Q: A phenylalanine sits in a loop of the target, a CHC2 zinc finger from Nitrosomonadaceae, directly after two cysteines. How does a nanobody approach it? Here are the starting sequences.

Target: MNATMRLLQDIKAYLSPRDFYRIELPTMASPRGDDWVNGGLCPFHADRHPGSYYVNLKTGAFCCFSCDANGGDIVSFLQLRDGLSFREALRKLADEWGV

Nanobody: QVQLQESGGGLVQAGGSLRLSCAASGITIRDFMLAWYRQTPGKQRERIAIIAFDGRTDYVDSVKGRFTISRDDAKNTMYLQMNSLIPEDTAVYYCNLSRTDYRGREEFWGRGTQVTVSS

Backbone model:
Amino acid sequence: MNATMRLLQDIKAYLSPRDFYRIELPTMASPRGDDWVNGGLCPFHADRHPGSYYVNLKTGAFCCFSCDANGGDIVSFLQLRDGLSFREALRKLADEWGV
Amino acid sequence: QVQLQESGGGLVQAGGSLRLSCAASGITIRDFMLAWYRQTPGKQRERIAIIAFDGRTDYVDSVKGRFTISRDDAKNTMYLQMNSLIPEDTAVYYCNLSRTDYRGREEFWGRGTQVTVSS
């Protein structure tokens, strides 16, 4: 297993999607579940009204039915939001979340 | 084998009502966003209604107030109640299921049902 895949495993073991999205989605209301929840204002388009953006607090998946942004985990979220490669997204997660 | 079967379409006079159903088999709709689309010849397929995991709905302006999307996860079926129909609502109506997981986006379509509104 290479260093990149070890870092991915560590990030997924250390950092829950719930904790990640609580910080990274400041307009998300306090979640009432551990699965799909409304994520507040979509970070991928000029969204003025919450309602179209959803995140999965267990898996990290996300989708917006207004702009069609989607991904399968928090790494994908960073790749799309910040225009990062897979390795750059892992490095950012490690740096910002102390992994 | 995933199958989506629309029903409830047909010919109706302007001002009338129809209720479309989309019954799913081979998959449980609970984990999907559900939508209705419609298409007229020569135009792109248009999403007209969507209902999310938590029951939140949205509609295009042309149907807002007249159409109501709903989901019955226990019956594995979604519905579109269509009231105050006008000839401009004539189209093929499709049901759509979509979700995203670690493997990417997954989407399923029904075969479509014709709705024809006559004056």

A: That residue is target F65. In the starting model, the binder's M33, R47, I50 and D58 gather around it, while F53 rests against W36, Y54 and C63 on the target's neighbouring strands. Every structure and every effect on binding here is inferred by computation, not observed. Numbering runs sequentially along each chain and follows no antibody scheme. Each candidate is an edit to the best design so far, the incumbent, and is compared with it.

Q: What happens with R105A, in the binder's CDR3?

A: Predicted affinity decreases sharply. The arginine lies against target N70, and the alanine version cannot be placed on the target with confidence, so its contacts are unknown. A methyl group presumably lacks the reach and polarity to serve this patch. The starting design remains the incumbent.

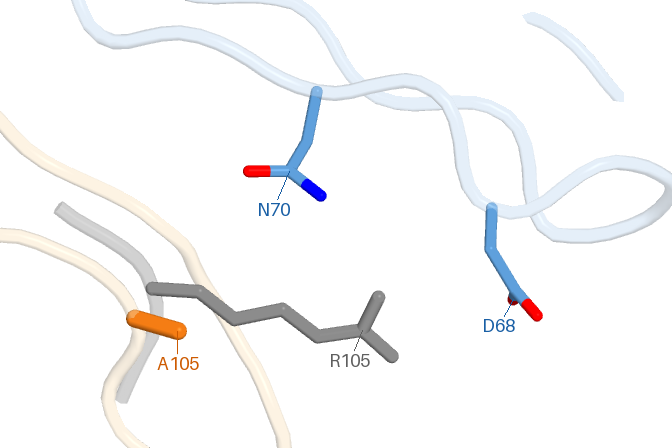
R105A is laid onto the earlier pose near target D68 and N70, with the old side chain gray, the new one orange and target residues blue. Throughout, dashed lines are the polar contacts of just the one model drawn; some don't hold up in repeat predictions, and the text doesn't count them.

Q: And I50N, in CDR2?

A: Computed binding goes down a long way. Isoleucine gives target F65 a hydrocarbon surface to rest on, whereas the asparagine candidate has no reliable bound structure. An amide needs hydrogen-bond partners, which probably makes it a poor neighbour for that ring.

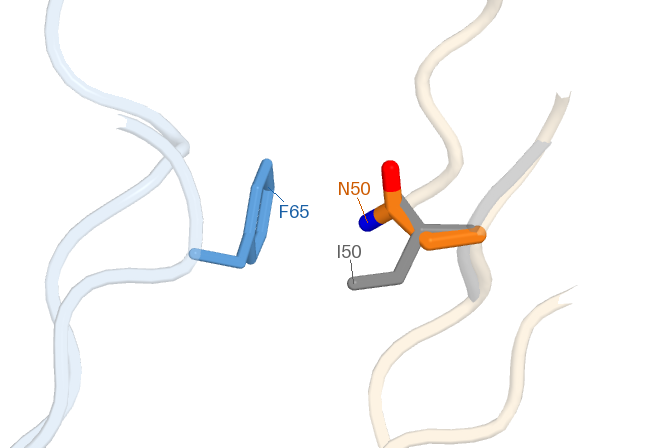
I50N is overlaid on the earlier pose beside target F65.

Q: How does F53V, also in CDR2, fare?

A: It comes out far behind in the prediction. The binder's phenylalanine spans target W36, Y54 and C63, and with valine the docking becomes uncertain. Valine is still hydrophobic, so the likely shortfall is the size and flat face of the ring.

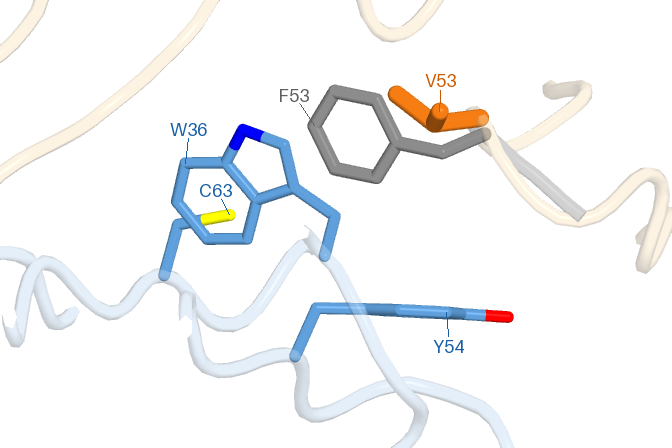
F53V is shown on the earlier pose with target W36, Y54 and C63.

Q: What about M33L, in CDR1?

A: Predicted affinity increases. Methionine touches target Y54, C63 and F65; leucine stays against C63 and F65 and lets go of Y54. The gain therefore does not come from new partners. Leucine is branched and less flexible, and may fit this hydrophobic spot with less freedom to lose on binding. The edit is carried forward, and the L33 design becomes the incumbent.

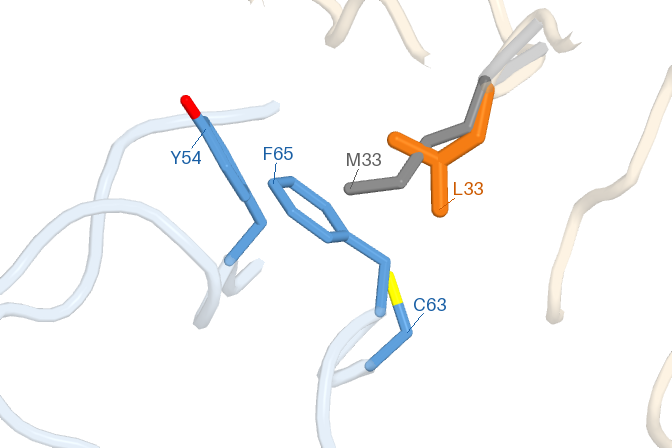
M33L is shown with target Y54, C63 and F65.

Q: What does D58K do in CDR2?

A: The candidate is far inferior by the score. In the incumbent, the aspartate only grazes target F65, and the lysine version finds no dependable position on the target. So faint a contact does not explain the loss. Reversing the charge might disturb the binder's own surface, where R47 and R56 are already positive.

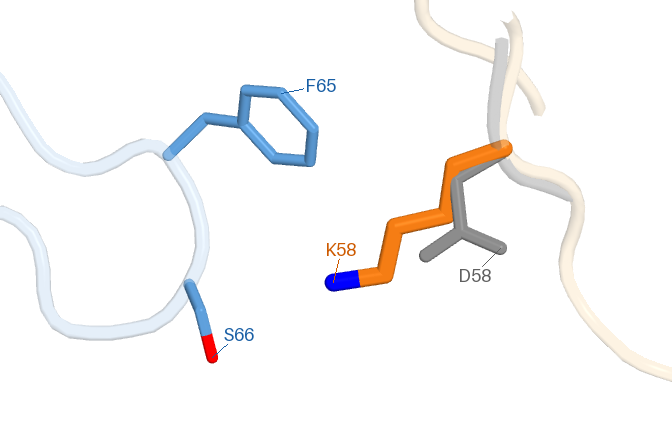
D58K is laid onto the earlier pose near target F65 and S66.

Q: Suppose CDR3 takes R105L.

A: That design is predicted to bind much more weakly. In the present incumbent, R105 forms a salt bridge with target D68; with leucine, no trustworthy complex emerges. Leucine offers more bulk than alanine but cannot pair with a carboxylate, which suggests that charge is part of what this position supplies.

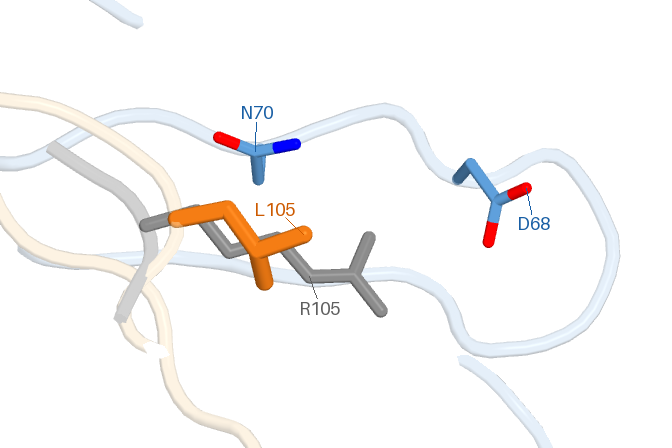
R105L is overlaid on the earlier pose beside target D68 and N70.

Q: Where does T57A, in CDR2, leave things?

A: Far behind in the prediction. The threonine has no lasting contact with the target, yet the alanine candidate cannot be docked convincingly. The contacts offer no explanation. Threonine favors extended backbone more than alanine does, so it may help hold CDR2 in shape.

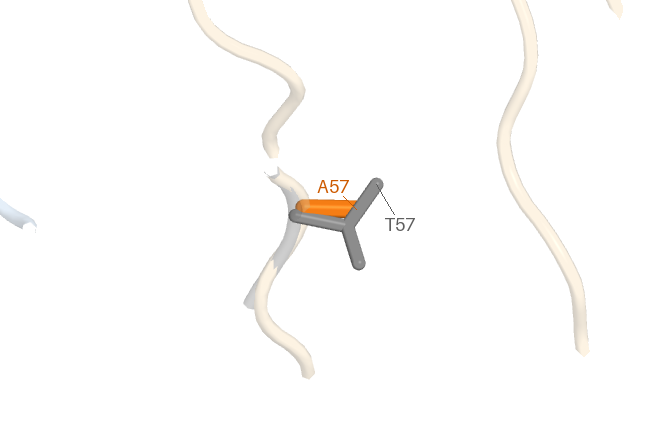
T57A is shown on the earlier pose, with no target residue near enough to be drawn.

Q: What does F53V give now that the binder carries L33?

A: Computed binding again drops steeply. F53 still covers target W36, Y54 and C63 in the incumbent, and valine again leaves the arrangement of the two proteins unresolved. The apparent need for a large side chain here holds with either methionine or leucine at binder position 33.

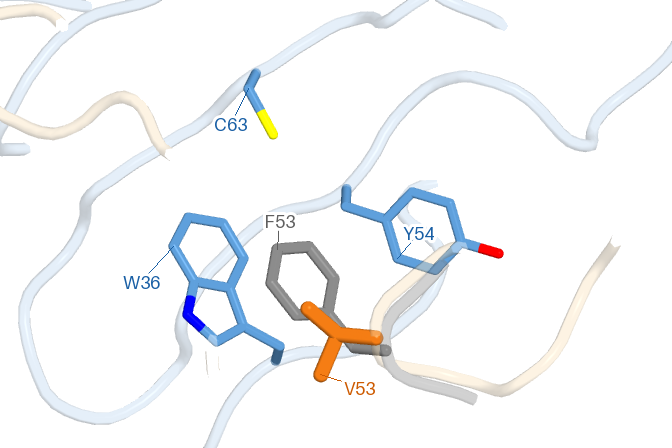
F53V in the L33 design is laid onto the earlier pose with target W36, Y54 and C63.

Q: And I50Q?

A: Predicted affinity falls heavily. The isoleucine sits against target F65, while the glutamine candidate yields no credible bound model. Glutamine is longer than asparagine and has the same amide tip. Since both fare badly, polarity beside the ring is a likelier cause than length.

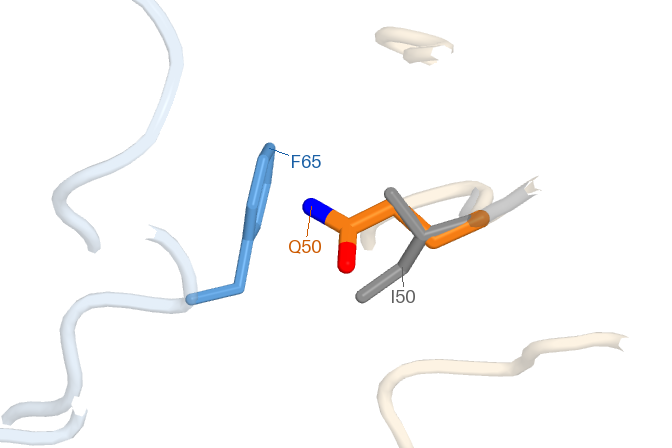
I50Q is overlaid on the earlier pose next to target F65.

Q: What is the result of A52W, in CDR2?

A: It is inferior by the score, and by a wide margin. The alanine's methyl group nestles against target Y54, and no secure placement is found for the tryptophan version. Where a side chain so small already reaches the target, there is probably no room for an indole, which could push the surfaces apart.

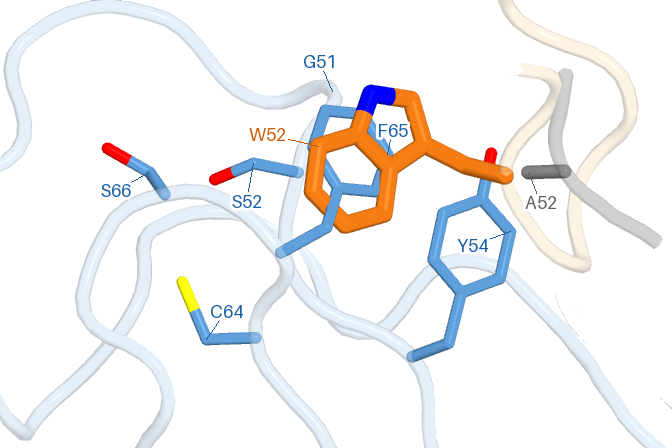
A52W is shown on the earlier pose among target G51, S52, Y54, C64, F65 and S66.

Q: How does R105G compare?

A: It is predicted to bind far more weakly. Glycine has no side chain to continue the arginine's salt bridge with target D68, and the resulting complex is too uncertain to read. Glycine may also loosen CDR3, though the missing charge is what it shares with alanine and leucine.

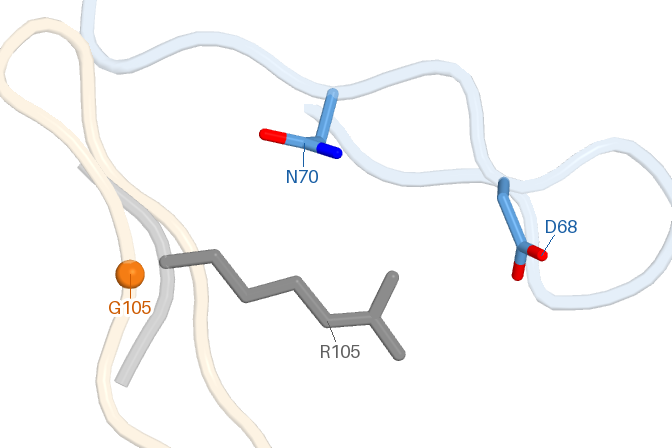
R105G is laid onto the earlier pose near target D68 and N70.

Q: What follows from D31R, in CDR1?

A: Computed binding goes down markedly. The binder's D31 lies close to target D35, a pairing of like charges that arginine might be expected to turn into an attraction. Instead, the candidate has no well-defined binding mode, and the contacts do not say why. Target K58 is also in the vicinity, so the surroundings may be less acidic than that pair suggests.

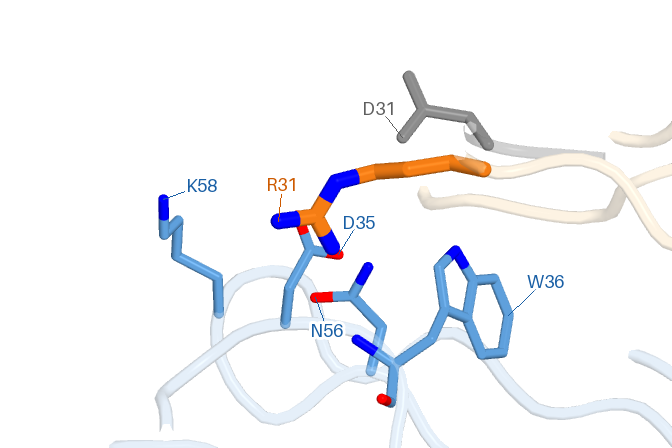
D31R is overlaid on the earlier pose with target D35, W36, N56 and K58.

Q: And D101L, in CDR3?

A: The candidate comes out a long way behind in the prediction. The aspartate just brushes target G72, and with leucine the binder's position is in doubt. Little direct contact is at stake, so the cause may lie in the loop itself, where aspartates often stabilize turns by hydrogen bonding to backbone.

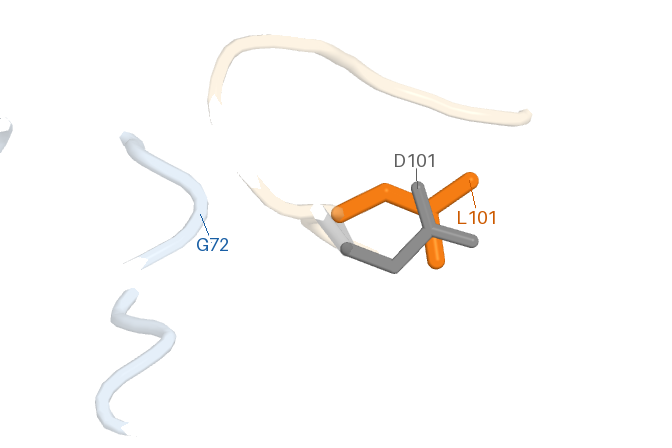
D101L is shown on the earlier pose beside target G72.

Q: What about R105W?

A: Predicted affinity decreases greatly. Tryptophan replaces the arginine that pairs with target D68, and the modelled complex is too unreliable to assign new contacts. Absent, small, aliphatic and aromatic side chains have all fared badly here. That points to the arginine's long, positively charged arm, which bulk does not seem to replace.

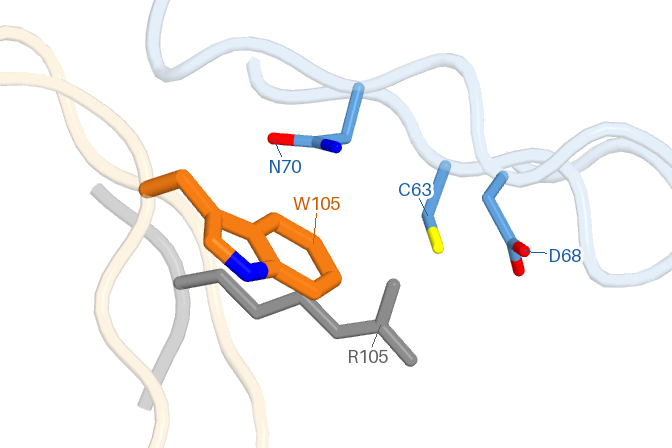
R105W is shown with target C63, D68 and N70.

Q: How does T100Y, in CDR3, turn out?

A: It is predicted to bind more tightly. Threonine touches target N70 and G71. Tyrosine keeps N70, gives up G71 and reaches W36 and C63, the same patch that the binder's F53 rests on. Its broad ring probably covers hydrophobic surface that threonine is too short to reach. The edit is kept, so the incumbent now carries L33 and Y100.

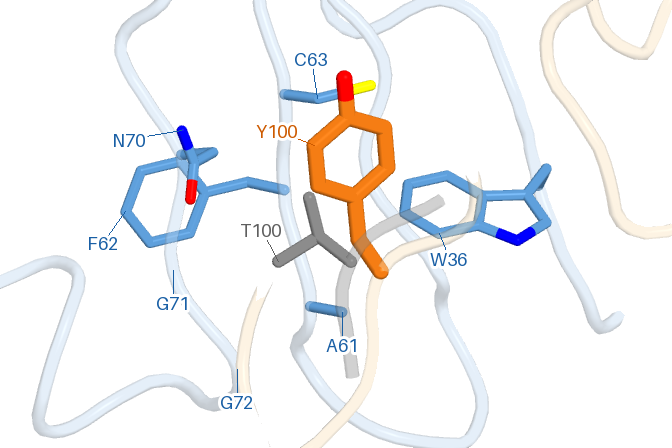
T100Y is shown among target W36, A61, F62, C63, N70, G71 and G72.

Q: With that incumbent, what does F53G do?

A: It is far inferior by the score. Glycine removes the ring that lies across target W36, Y54 and C63, and the prediction settles on no convincing complex. As with valine, lost surface is the likely reason. The binder's Y100 evidently cannot stand in for F53, although both touch target W36 and C63.

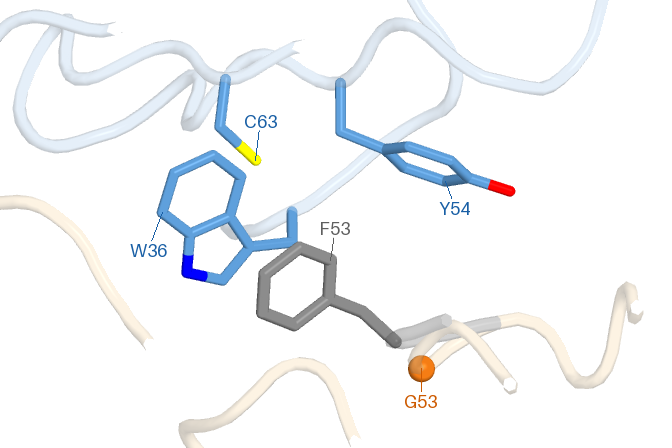
F53G is laid onto the earlier pose with target W36, Y54 and C63.

Q: And L33W, in CDR1?

A: Computed binding goes down substantially. In this incumbent the leucine leans on target F65, and the tryptophan candidate cannot be positioned with any assurance. Methionine is accommodated and leucine is preferred, so the space seems suited to a medium aliphatic side chain and too tight for a rigid double ring.

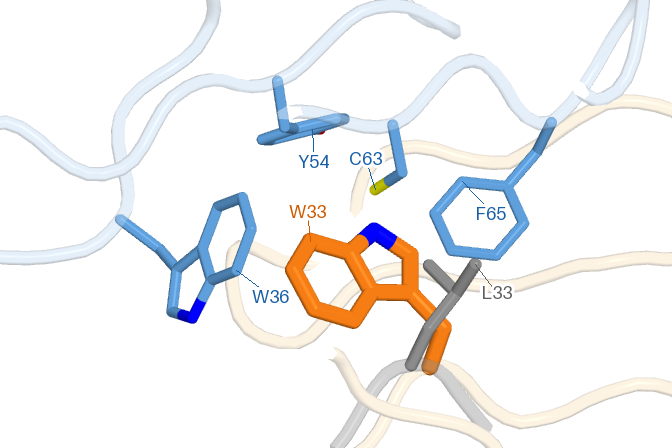
L33W is shown with target W36, Y54, C63 and F65.

Q: What happens with Y100I?

A: It comes out behind in the prediction. Tyrosine meets target W36, C63 and N70, whereas isoleucine retreats to N70 and G71, just as threonine does. The binder's F53 also loses its contact with target C63. Hydrophobicity alone seems insufficient: the tyrosine's reach appears to matter, and it may help seat F53 as well. Y100 stays.

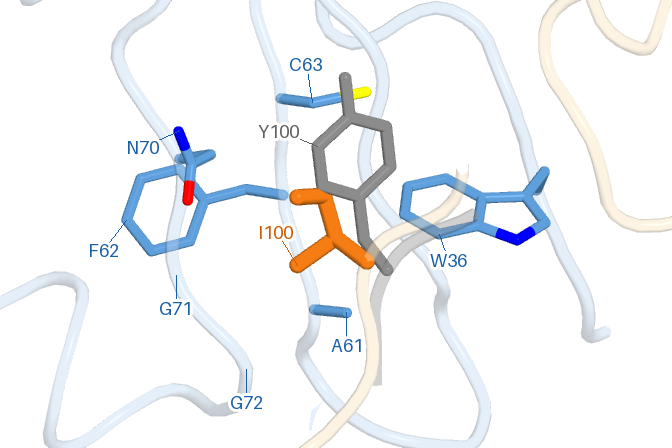
Y100I is shown among target W36, A61, F62, C63, N70, G71 and G72.

Q: And D101T?

A: Predicted affinity decreases by a large amount. The aspartate makes only glancing contact with target A61 and G72, and the threonine version has no clear docked arrangement. Those contacts do not account for the drop. Polar threonine and nonpolar leucine both fare badly, which hints that the carboxylate itself matters, perhaps to the shape of CDR3.

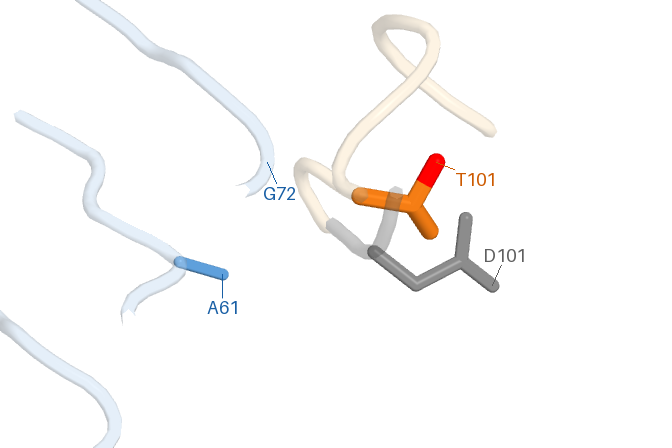
D101T is overlaid on the earlier pose near target A61 and G72.

Q: Which design is best overall?

A: The one carrying M33L and T100Y. It is far superior to the starting design by the score, although confidence in its modelled interface is only moderate.

Final nanobody: QVQLQESGGGLVQAGGSLRLSCAASGITIRDFLLAWYRQTPGKQRERIAIIAFDGRTDYVDSVKGRFTISRDDAKNTMYLQMNSLIPEDTAVYYCNLSRYDYRGREEFWGRGTQVTVSS

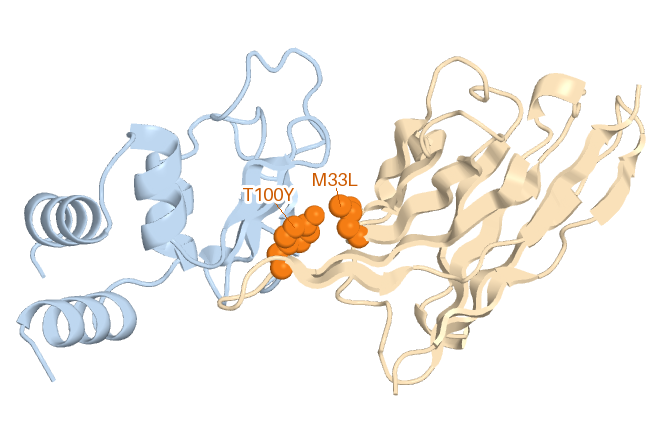
The whole final complex has the target in pale blue and the binder in pale orange, with the changed side chains, L33 and Y100, as orange spheres.

Q: What does this target want from a binder?

A: The predictions favor close-fitting hydrophobic side chains with polar anchors around them. Target F65 is best met by medium aliphatic residues, the binder's L33 and I50. The strand surface of target W36, Y54 and C63 favors aromatic rings, with binder F53 lying across it and Y100 linking W36 and C63 to N70. Binder position 52, against target Y54, appears to need a small side chain, and position 105 favors arginine opposite target D68.

In the final model, binder R47 and R56 hydrogen bond to the backbone of target F65 and G51 respectively, and binder D54 hydrogen bonds to target Y54. No edit tests those positions, so their importance is less certain.

On the binder, the predictions argue against amides at 50, tryptophan at 33 or 52, smaller side chains at 53 or 100, and uncharged ones at 105. They also favor keeping D31, T57, D58 and D101, for reasons the contacts leave unclear. A residue that hardly meets the target is not necessarily free to change.